The target was an HPt (histidine phosphotransfer) domain-containing protein from Planctomycetota. Its site was a mostly helical surface, where an exposed phenylalanine and smaller hydrophobic residues lay among glutamates and other polar side chains.

Target sequence: MTATEYREIYSELGTDPDLRDLIEMFVQEMPFRTAVYEELFTAGNFEELRRAVHQLKGAAGSYGFPVITEAAATVELAIRNEAPYEEVRQNLDRLIQLCHAARVCPEQ

Starting antibody Fv: VH: QVQLQESGPGLVKPSETLSLTCTVSGFSISSALWHWVRQAPGKGLEWLGVITKLGFTYYNTPFTSRLTISVDTSKNQFSLKLSSVTAADTAVYYCARQHDGALLHWGQGTLVTVSS VL: EIVLTQSPDFQSVTPKEKVTITCRASQSVGNKLHWYQQKPDQSPKLLIKHATTLESGIPSRFSGSGSGTDFTLTINSLEAEDAATYYCQQSTSAPFTFGQGTKLEIK

Here is the predicted structure of the unmutated complex.
Amino acid sequence: MTATEYREIYSELGTDPDLRDLIEMFVQEMPFRTAVYEELFTAGNFEELRRAVHQLKGAAGSYGFPVITEAAATVELAIRNEAPYEEVRQNLDRLIQLCHAARVCPEQ
Amino acid sequence: QVQLQESGPGLVKPSETLSLTCTVSGFSISSALWHWVRQAPGKGLEWLGVITKLGFTYYNTPFTSRLTISVDTSKNQFSLKLSSVTAADTAVYYCARQHDGALLHWGQGTLVTVSS
Amino acid sequence: EIVLTQSPDFQSVTPKEKVTITCRASQSVGNKLHWYQQKPDQSPKLLIKHATTLESGIPSRFSGSGSGTDFTLTINSLEAEDAATYYCQQSTSAPFTFGQGTKLEIK
Repeated sequence: MTATEYREIYSELGTDPDLRDLIEMFVQEMPFRTAVYEELFTAGNFEELRRAVHQLKGAAGSYGFPVITEAAATVELAIRNEAPYEEVRQNLDRLIQLCHAARVCPEQ
Repeated sequence: QVQLQESGPGLVKPSETLSLTCTVSGFSISSALWHWVRQAPGKGLEWLGVITKLGFTYYNTPFTSRLTISVDTSKNQFSLKLSSVTAADTAVYYCARQHDGALLHWGQGTLVTVSS
Repeated sequence: EIVLTQSPDFQSVTPKEKVTITCRASQSVGNKLHWYQQKPDQSPKLLIKHATTLESGIPSRFSGSGSGTDFTLTINSLEAEDAATYYCQQSTSAPFTFGQGTKLEIK
């Protein structure tokens, strides 16, 4: 199978014409949001990282990306529970991967 | 249709602040992500940073301490300030609109020369 | 930061020939790789978005291929007006980055 390593994920609200432009803006911001998360993690600033990921959790829910909401919640919980550095790293990597895979609706 | 136009002084003295404005017409500034890109004479394109209507910004690493990008939705404009300039900041500065990760609409560019 | 390396830096070409420019990313960018044309004293112009999608108004002699780390821009039958510098750009992660450029000249 030659499928990509990561599937694209689509908004559950992506066919709503009233929300489409807002969802598109959210999707287009993802490279910048995730760059901030990476910088905060690298600097060891886990409280600010937790806050930024908490915001993402709320926004992802509002724009119809429950898998991103779940991944963001996992990162937030790991930080709150003072999980090992490697666990936070792994959970953050998955969150970033999902953010980069986000699309408004399928093409094809 | 969508048009972007850079404006500002073409000559800036070393150590001063370079200030440019991009005026957008034919499209609402609140509906997209807006970028600054520069090109030193004879050189390649260098991405500087991005802003949305809500003030979310991200700057390229070498510029994080000197660069400020801001938006004025009432004027349909966004702006660039680069502080403490040197001759290395001499470049053509472009504003651009993001569409699907690509920079689809570009201003014509404005040359800013840093010289005493 | 994702580094994009183009090849060649410069190519002198004959009209009607096929031209191939490559862009290699230091890590995967998926399909979020875009191609621009810049003629002297002009702004960059988007040619190809998402590796393969031809932008509206761009001649069909331009095409793009690749995914992940290796990408190719092809000009299938070069026209004199295609003399320009070509850049790739990735939008997978910030900072957005450009390749160093490939200058095409007419022999």

Numbering here is sequential along each chain and follows no antibody scheme. Nothing was measured: every structure and effect described was a prediction.

In the starting model, target Phe32 was surrounded by VH Leu33, Trp47, Val50 and Tyr58 and by VL Ala94 and Phe96. On one side of it, VH met target Glu24, Gln28 and Glu29, and on the other it reached target Ala35, Val36 and Glu39. VL also touched target Pro31 and His100. Each round tested a mutation on the best design so far, the incumbent.

## Round 1: VL Thr92Asn

VL Thr92, in CDR-L3, rested against target His100 and hydrogen-bonded to it through the backbone. With asparagine in its place, predicted affinity rose, and the variant became the incumbent.

Asn92 only grazed target Pro31 and His100, and VL Phe96 lost its contact with target Pro31. These thinner contacts did not explain the gain, though they suggested that the original hydrogen bond was dispensable.

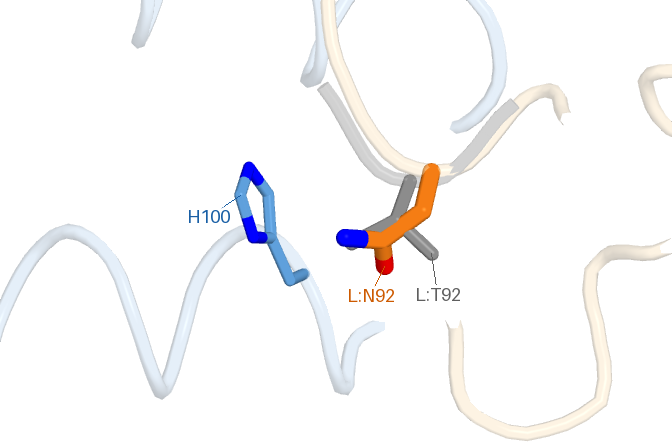
VL Thr92Asn beside target His100, with the old side chain in gray, the new one in orange and the target residue in blue. Dashes in these pictures mark polar contacts in a single prediction; only those that persist from model to model count as bonds in the text.

## Round 2: VL Phe96Val

VL Phe96, also in CDR-L3, lay against target Phe32. Shrinking it to valine left predicted affinity about the same, so the incumbent stayed.

Val96 still reached target Phe32, and VH Thr52 gained a hydrogen bond to target Glu29. A smaller hydrophobic side chain apparently sufficed here, although the new bond may have offset some lost packing.

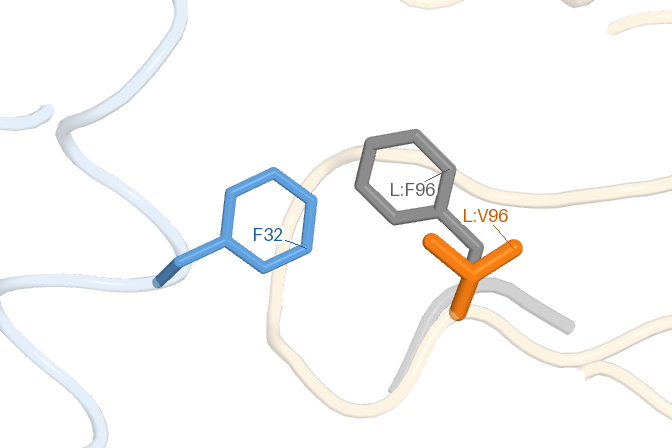
VL Phe96Val next to target Phe32.

## Round 3: VH Phe56Pro

This mutation put proline into CDR-H2, where the incumbent's VH Phe56 contacted target Phe32. By the model, the variant was far less likely to bind, and it was dropped.

It could not be placed reliably on the target, so there were no new contacts to read. Proline removes the aromatic ring and restricts the backbone, and either change could have been responsible.

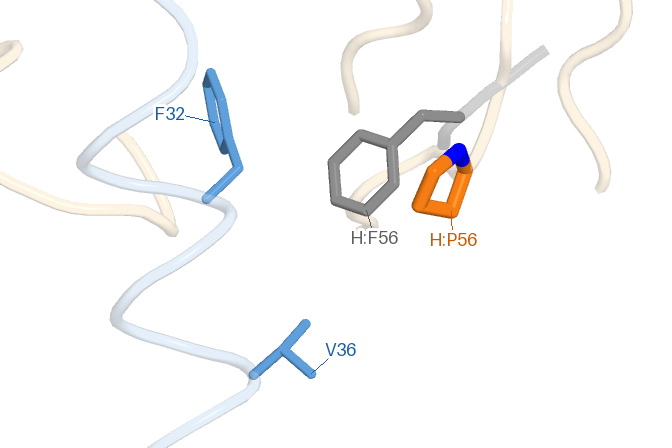
VH Phe56Pro laid onto the incumbent's pose, with target Phe32 and Val36.

## Round 4: VH Leu54Asp

VH Leu54 sat in CDR-H2 without any consistent contact with the target. Predicted affinity rose when it became aspartate, and the mutation was carried forward alongside VL Thr92Asn.

Asp54 made no lasting contact either, so no direct interaction accounted for the result. Aspartate often suits exposed turns better than leucine does, and it may have favored a useful loop shape.

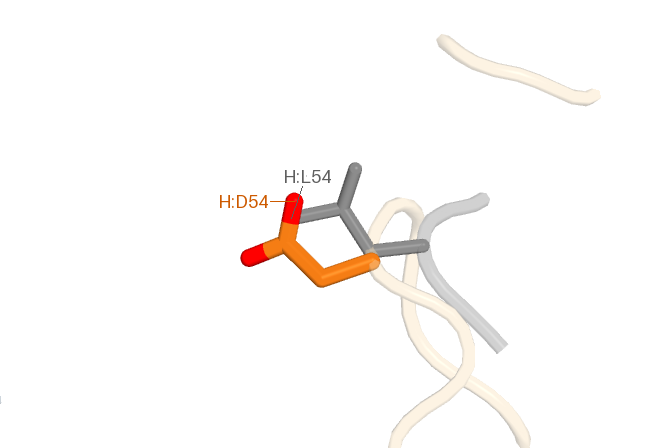
VH Leu54Asp, with no target residue close enough to be drawn.

## Round 5: VH Ala32Ile

In CDR-H1, VH Ala32 just brushed target Met25. Swapping it for isoleucine made the design less likely to bind, by the model, and alanine was retained.

Ile32 touched target Met25 just as lightly, so the contacts left the loss unexplained. One possibility was that the branched side chain crowded its own loop, right beside the interface residue VH Leu33.

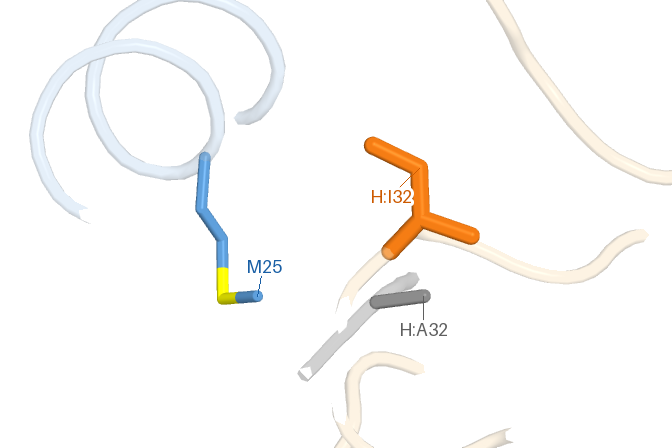
VH Ala32Ile near target Met25.

## Round 6: VH Tyr58Leu

VH Tyr58, in CDR-H2, stretched across target Phe32, Ala35, Val36 and Glu39 and hydrogen-bonded to that glutamate. Predicted affinity fell sharply with leucine, and the incumbent stood.

The model gave no trustworthy arrangement for this complex. Leucine is hydrophobic but has neither tyrosine's broad ring nor its hydroxyl, so it probably could not both cover this stretch of helix and engage the carboxylate.

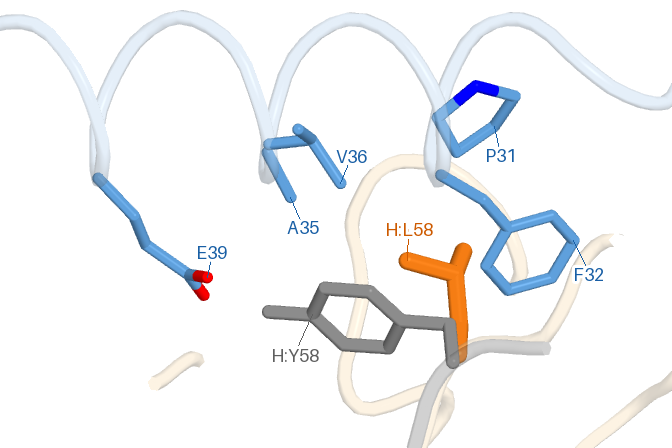
VH Tyr58Leu superimposed on the incumbent's pose, with target Pro31, Phe32, Ala35, Val36 and Glu39.

## Round 7: VH Asp100Pro

VH Asp100, in CDR-H3, held its negative charge close to that of target Glu24. The proline variant was more likely to bind, by the model, and took over as the incumbent.

Pro100 made a backbone hydrogen bond to target Gln28, and VH Phe56 gained contact with target Arg33. Relief of charge repulsion was a plausible cause, perhaps helped by a stiffer loop. No other residue was tried here, so losing the acid could not be separated from gaining proline.

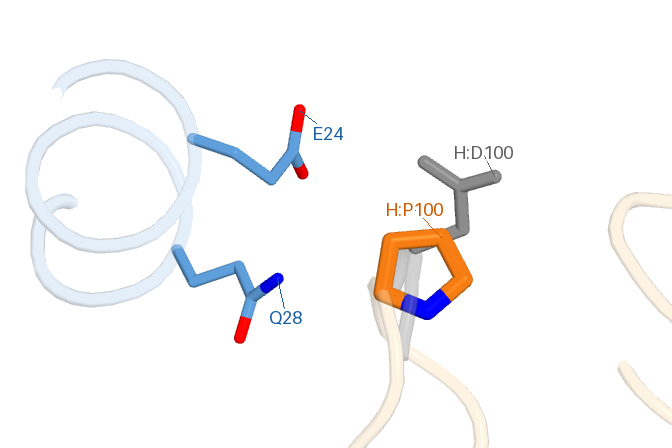
VH Asp100Pro with target Glu24 and Gln28.

## Round 8: VL Gly30Asp

VL Gly30, in CDR-L1, had no regular partner on the target. Introducing aspartate made little difference to predicted affinity, and the mutation was not kept.

Asp30 likewise formed no persistent contact. The position seemed peripheral enough to accept a side chain and a charge with little consequence.

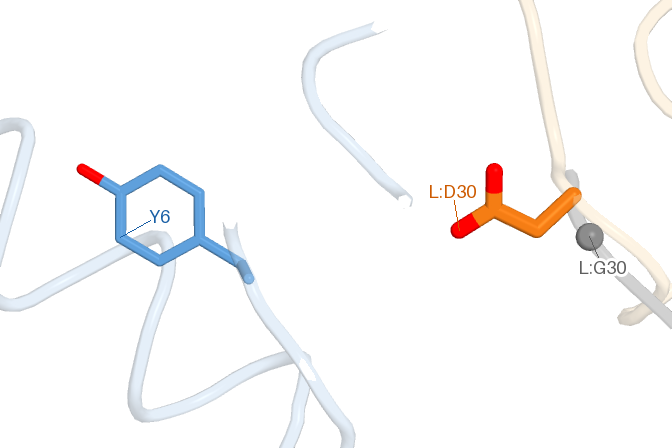
VL Gly30Asp, shown with target Tyr6.

## Round 9: VH Gln98Tyr

In the incumbent, VH Gln98 of CDR-H3 made only glancing contact with target Gln28 and Phe32. On its replacement by tyrosine, predicted affinity fell, so glutamine stayed.

Tyr98 settled against target Gln28, but VH Leu33 lost its packing with target Phe32, as did VH Phe56 with target Arg33. The larger ring may have gained its local contact at the expense of more valuable ones elsewhere.

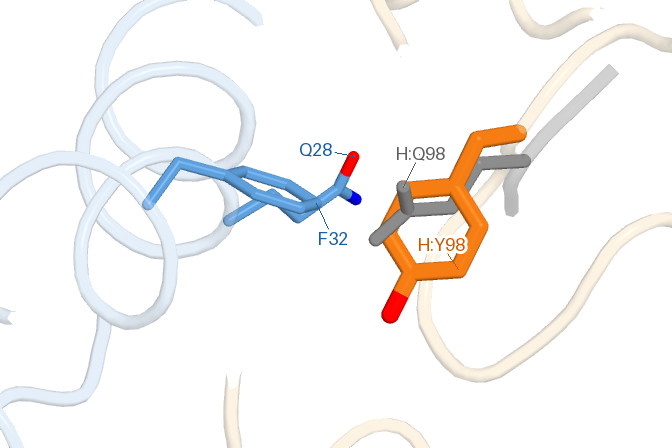
VH Gln98Tyr beside target Gln28 and Phe32.

## Round 10: VH Leu33His

VH Leu33, in CDR-H1, nestled among target Met25, Gln28, Glu29 and Phe32. Histidine brought a large fall in predicted affinity and was rejected.

His33 kept contact with target Met25, Gln28 and Glu29 and hydrogen-bonded to the Met25 backbone, but no longer lay against target Phe32. VH Phe56 also lost target Arg33, while VH Asp54 came near the like charge of target Glu29. The new hydrogen bond apparently could not make up for poorer hydrophobic packing and possible repulsion.

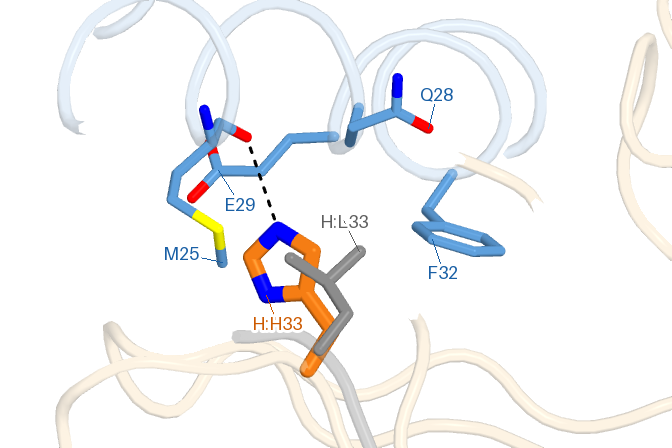
VH Leu33His among target Met25, Gln28, Glu29 and Phe32.

## Round 11: VH Ser30Asp

VH Ser30, in CDR-H1, skimmed target Met25. By the model, the aspartate variant was about as likely to bind as the incumbent, which remained in place.

Asp30 kept the same faint contact. This side chain probably faced mostly solvent, where an added charge would matter little.

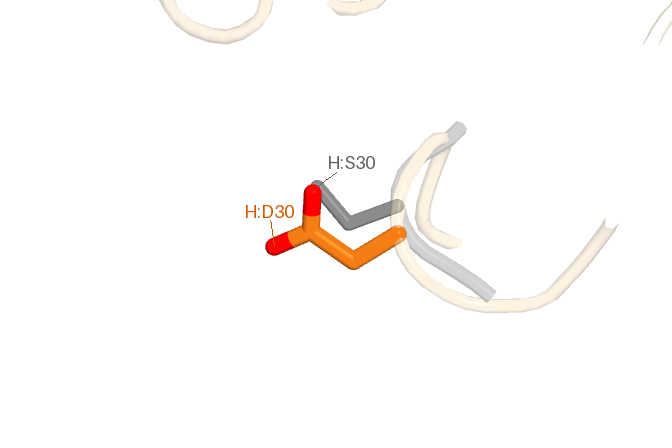
VH Ser30Asp, with no target residue near enough to appear.

## Round 12: VH Leu33Asn

Here asparagine replaced VH Leu33, the CDR-H1 residue in contact with target Met25, Gln28, Glu29 and Phe32. Predicted affinity fell steeply, and leucine was kept.

Asn33 only grazed target Met25, Gln28 and Glu29 and missed Phe32. VH Lys53 gained a hydrogen bond to target Tyr63, while VH Asp54 pressed against target Glu29, bringing two acids together. Asparagine is close to leucine in size, so this result and the histidine one pointed to a need for a nonpolar side chain that reached target Phe32.

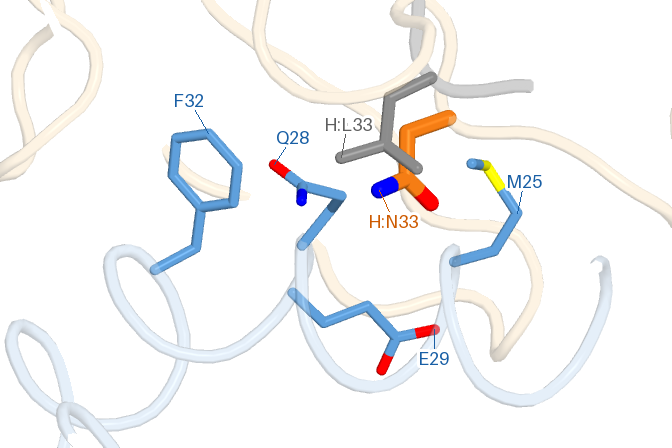
VH Leu33Asn with target Met25, Gln28, Glu29 and Phe32.

## Round 13: VH Phe56Asp

By now VH Phe56, in CDR-H2, covered target Phe32, Arg33 and Val36. Changing it to aspartate left the design much less likely to bind, by the model, and the incumbent was unchanged.

Asp56 found no stable partner, not even target Arg33, and VH Tyr58 lost target Val36. VL Lys32 regained a hydrogen bond to the backbone of target His100, and VL Phe96 again met target Pro31, but these did not compensate. Since proline had also fared badly, loss of the large hydrophobic ring was the simplest shared explanation.

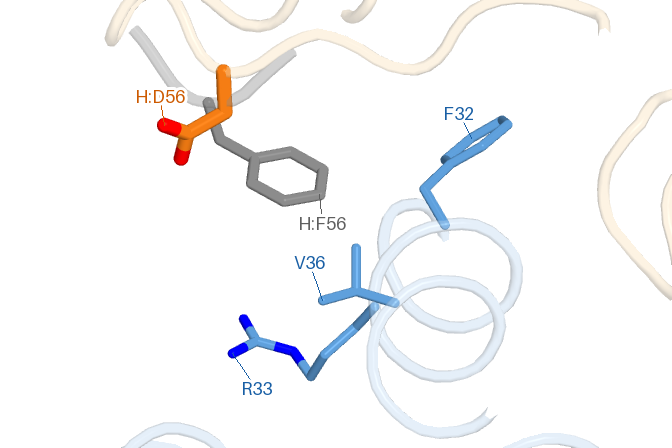
VH Phe56Asp alongside target Phe32, Arg33 and Val36.

## Round 14: VH Val50Asn

VH Val50, in CDR-H2, sat against target Phe32. With asparagine there, predicted affinity fell a long way, and the variant was discarded.

Asn50 still contacted target Phe32, but the Fv shifted on the target and VH Phe56 lost target Arg33. Burying an amide is costly unless its hydrogen bonds are satisfied, which may be why it suited this hydrophobic cluster so poorly.

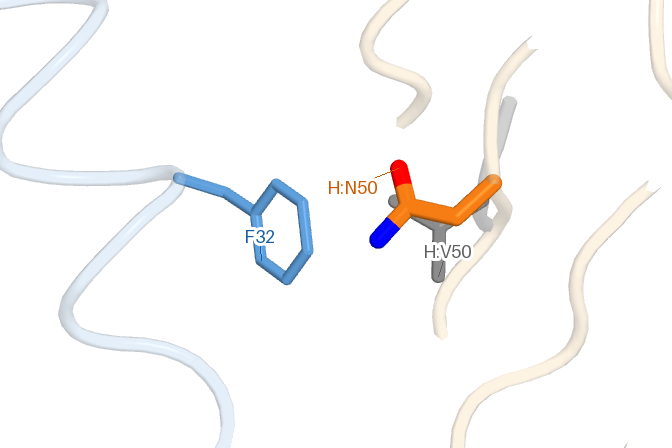
VH Val50Asn next to target Phe32.

## Round 15: VL Ala94Tyr

VL Ala94, in CDR-L3, tucked against target Phe32. Tyrosine at this position made binding far less likely, by the model, so alanine stayed.

No dependable model of the bound variant emerged. Most likely, a space that accommodated a methyl group had no room for an aromatic ring.

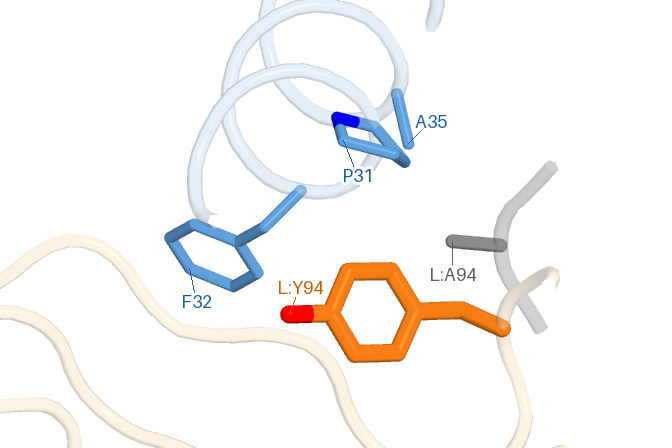
VL Ala94Tyr placed on the incumbent's pose, with target Pro31, Phe32 and Ala35.

## The final design

The best design overall was the incumbent from round 7, carrying VH Leu54Asp/Asp100Pro and VL Thr92Asn. Its predicted affinity was far above that of the start, although its interface was modelled with only moderate confidence.

Final sequences: VH: QVQLQESGPGLVKPSETLSLTCTVSGFSISSALWHWVRQAPGKGLEWLGVITKDGFTYYNTPFTSRLTISVDTSKNQFSLKLSSVTAADTAVYYCARQHPGALLHWGQGTLVTVSS VL: EIVLTQSPDFQSVTPKEKVTITCRASQSVGNKLHWYQQKPDQSPKLLIKHATTLESGIPSRFSGSGSGTDFTLTINSLEAEDAATYYCQQSNSAPFTFGQGTKLEIK

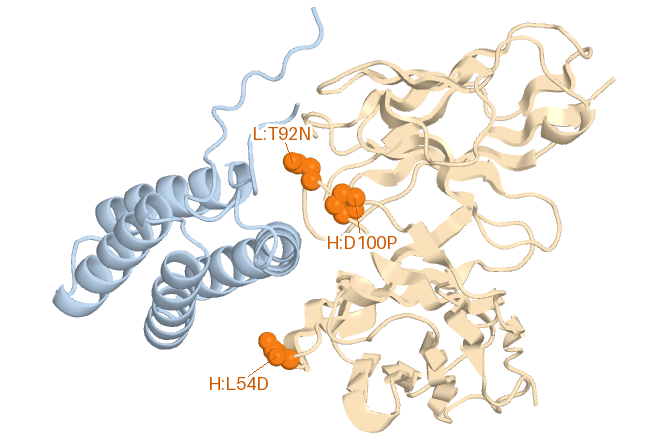
The whole final complex, with the target in pale blue, the binder in pale orange and the side chains that differ from the start as orange spheres.

## What the predictions favored

Above all, the predictions favored a snug hydrophobic pocket around target Phe32. That meant aliphatic side chains at VH Leu33 and Val50, a small one at VL Ala94, and aromatic rings at VH Phe56 and Tyr58, with the tyrosine also hydrogen-bonding to target Glu39. VL Phe96 tolerated a change to valine. Framework VH Trp47 lined the pocket too, and VH Thr52 touched target Glu29, but neither was varied.

The predicted gains came from outside that pocket. Uncharged VH Pro100 was preferred to an acid near target Glu24, while VH Asp54 and VL Asn92 were favored for reasons the contacts did not reveal. Acids at VH Ser30 and VL Gly30 made little difference. The things to avoid, by the model, were polar replacements in the pocket, loss of either CDR-H2 contact ring, and extra bulk at VH Ala32, VH Gln98 or especially VL Ala94.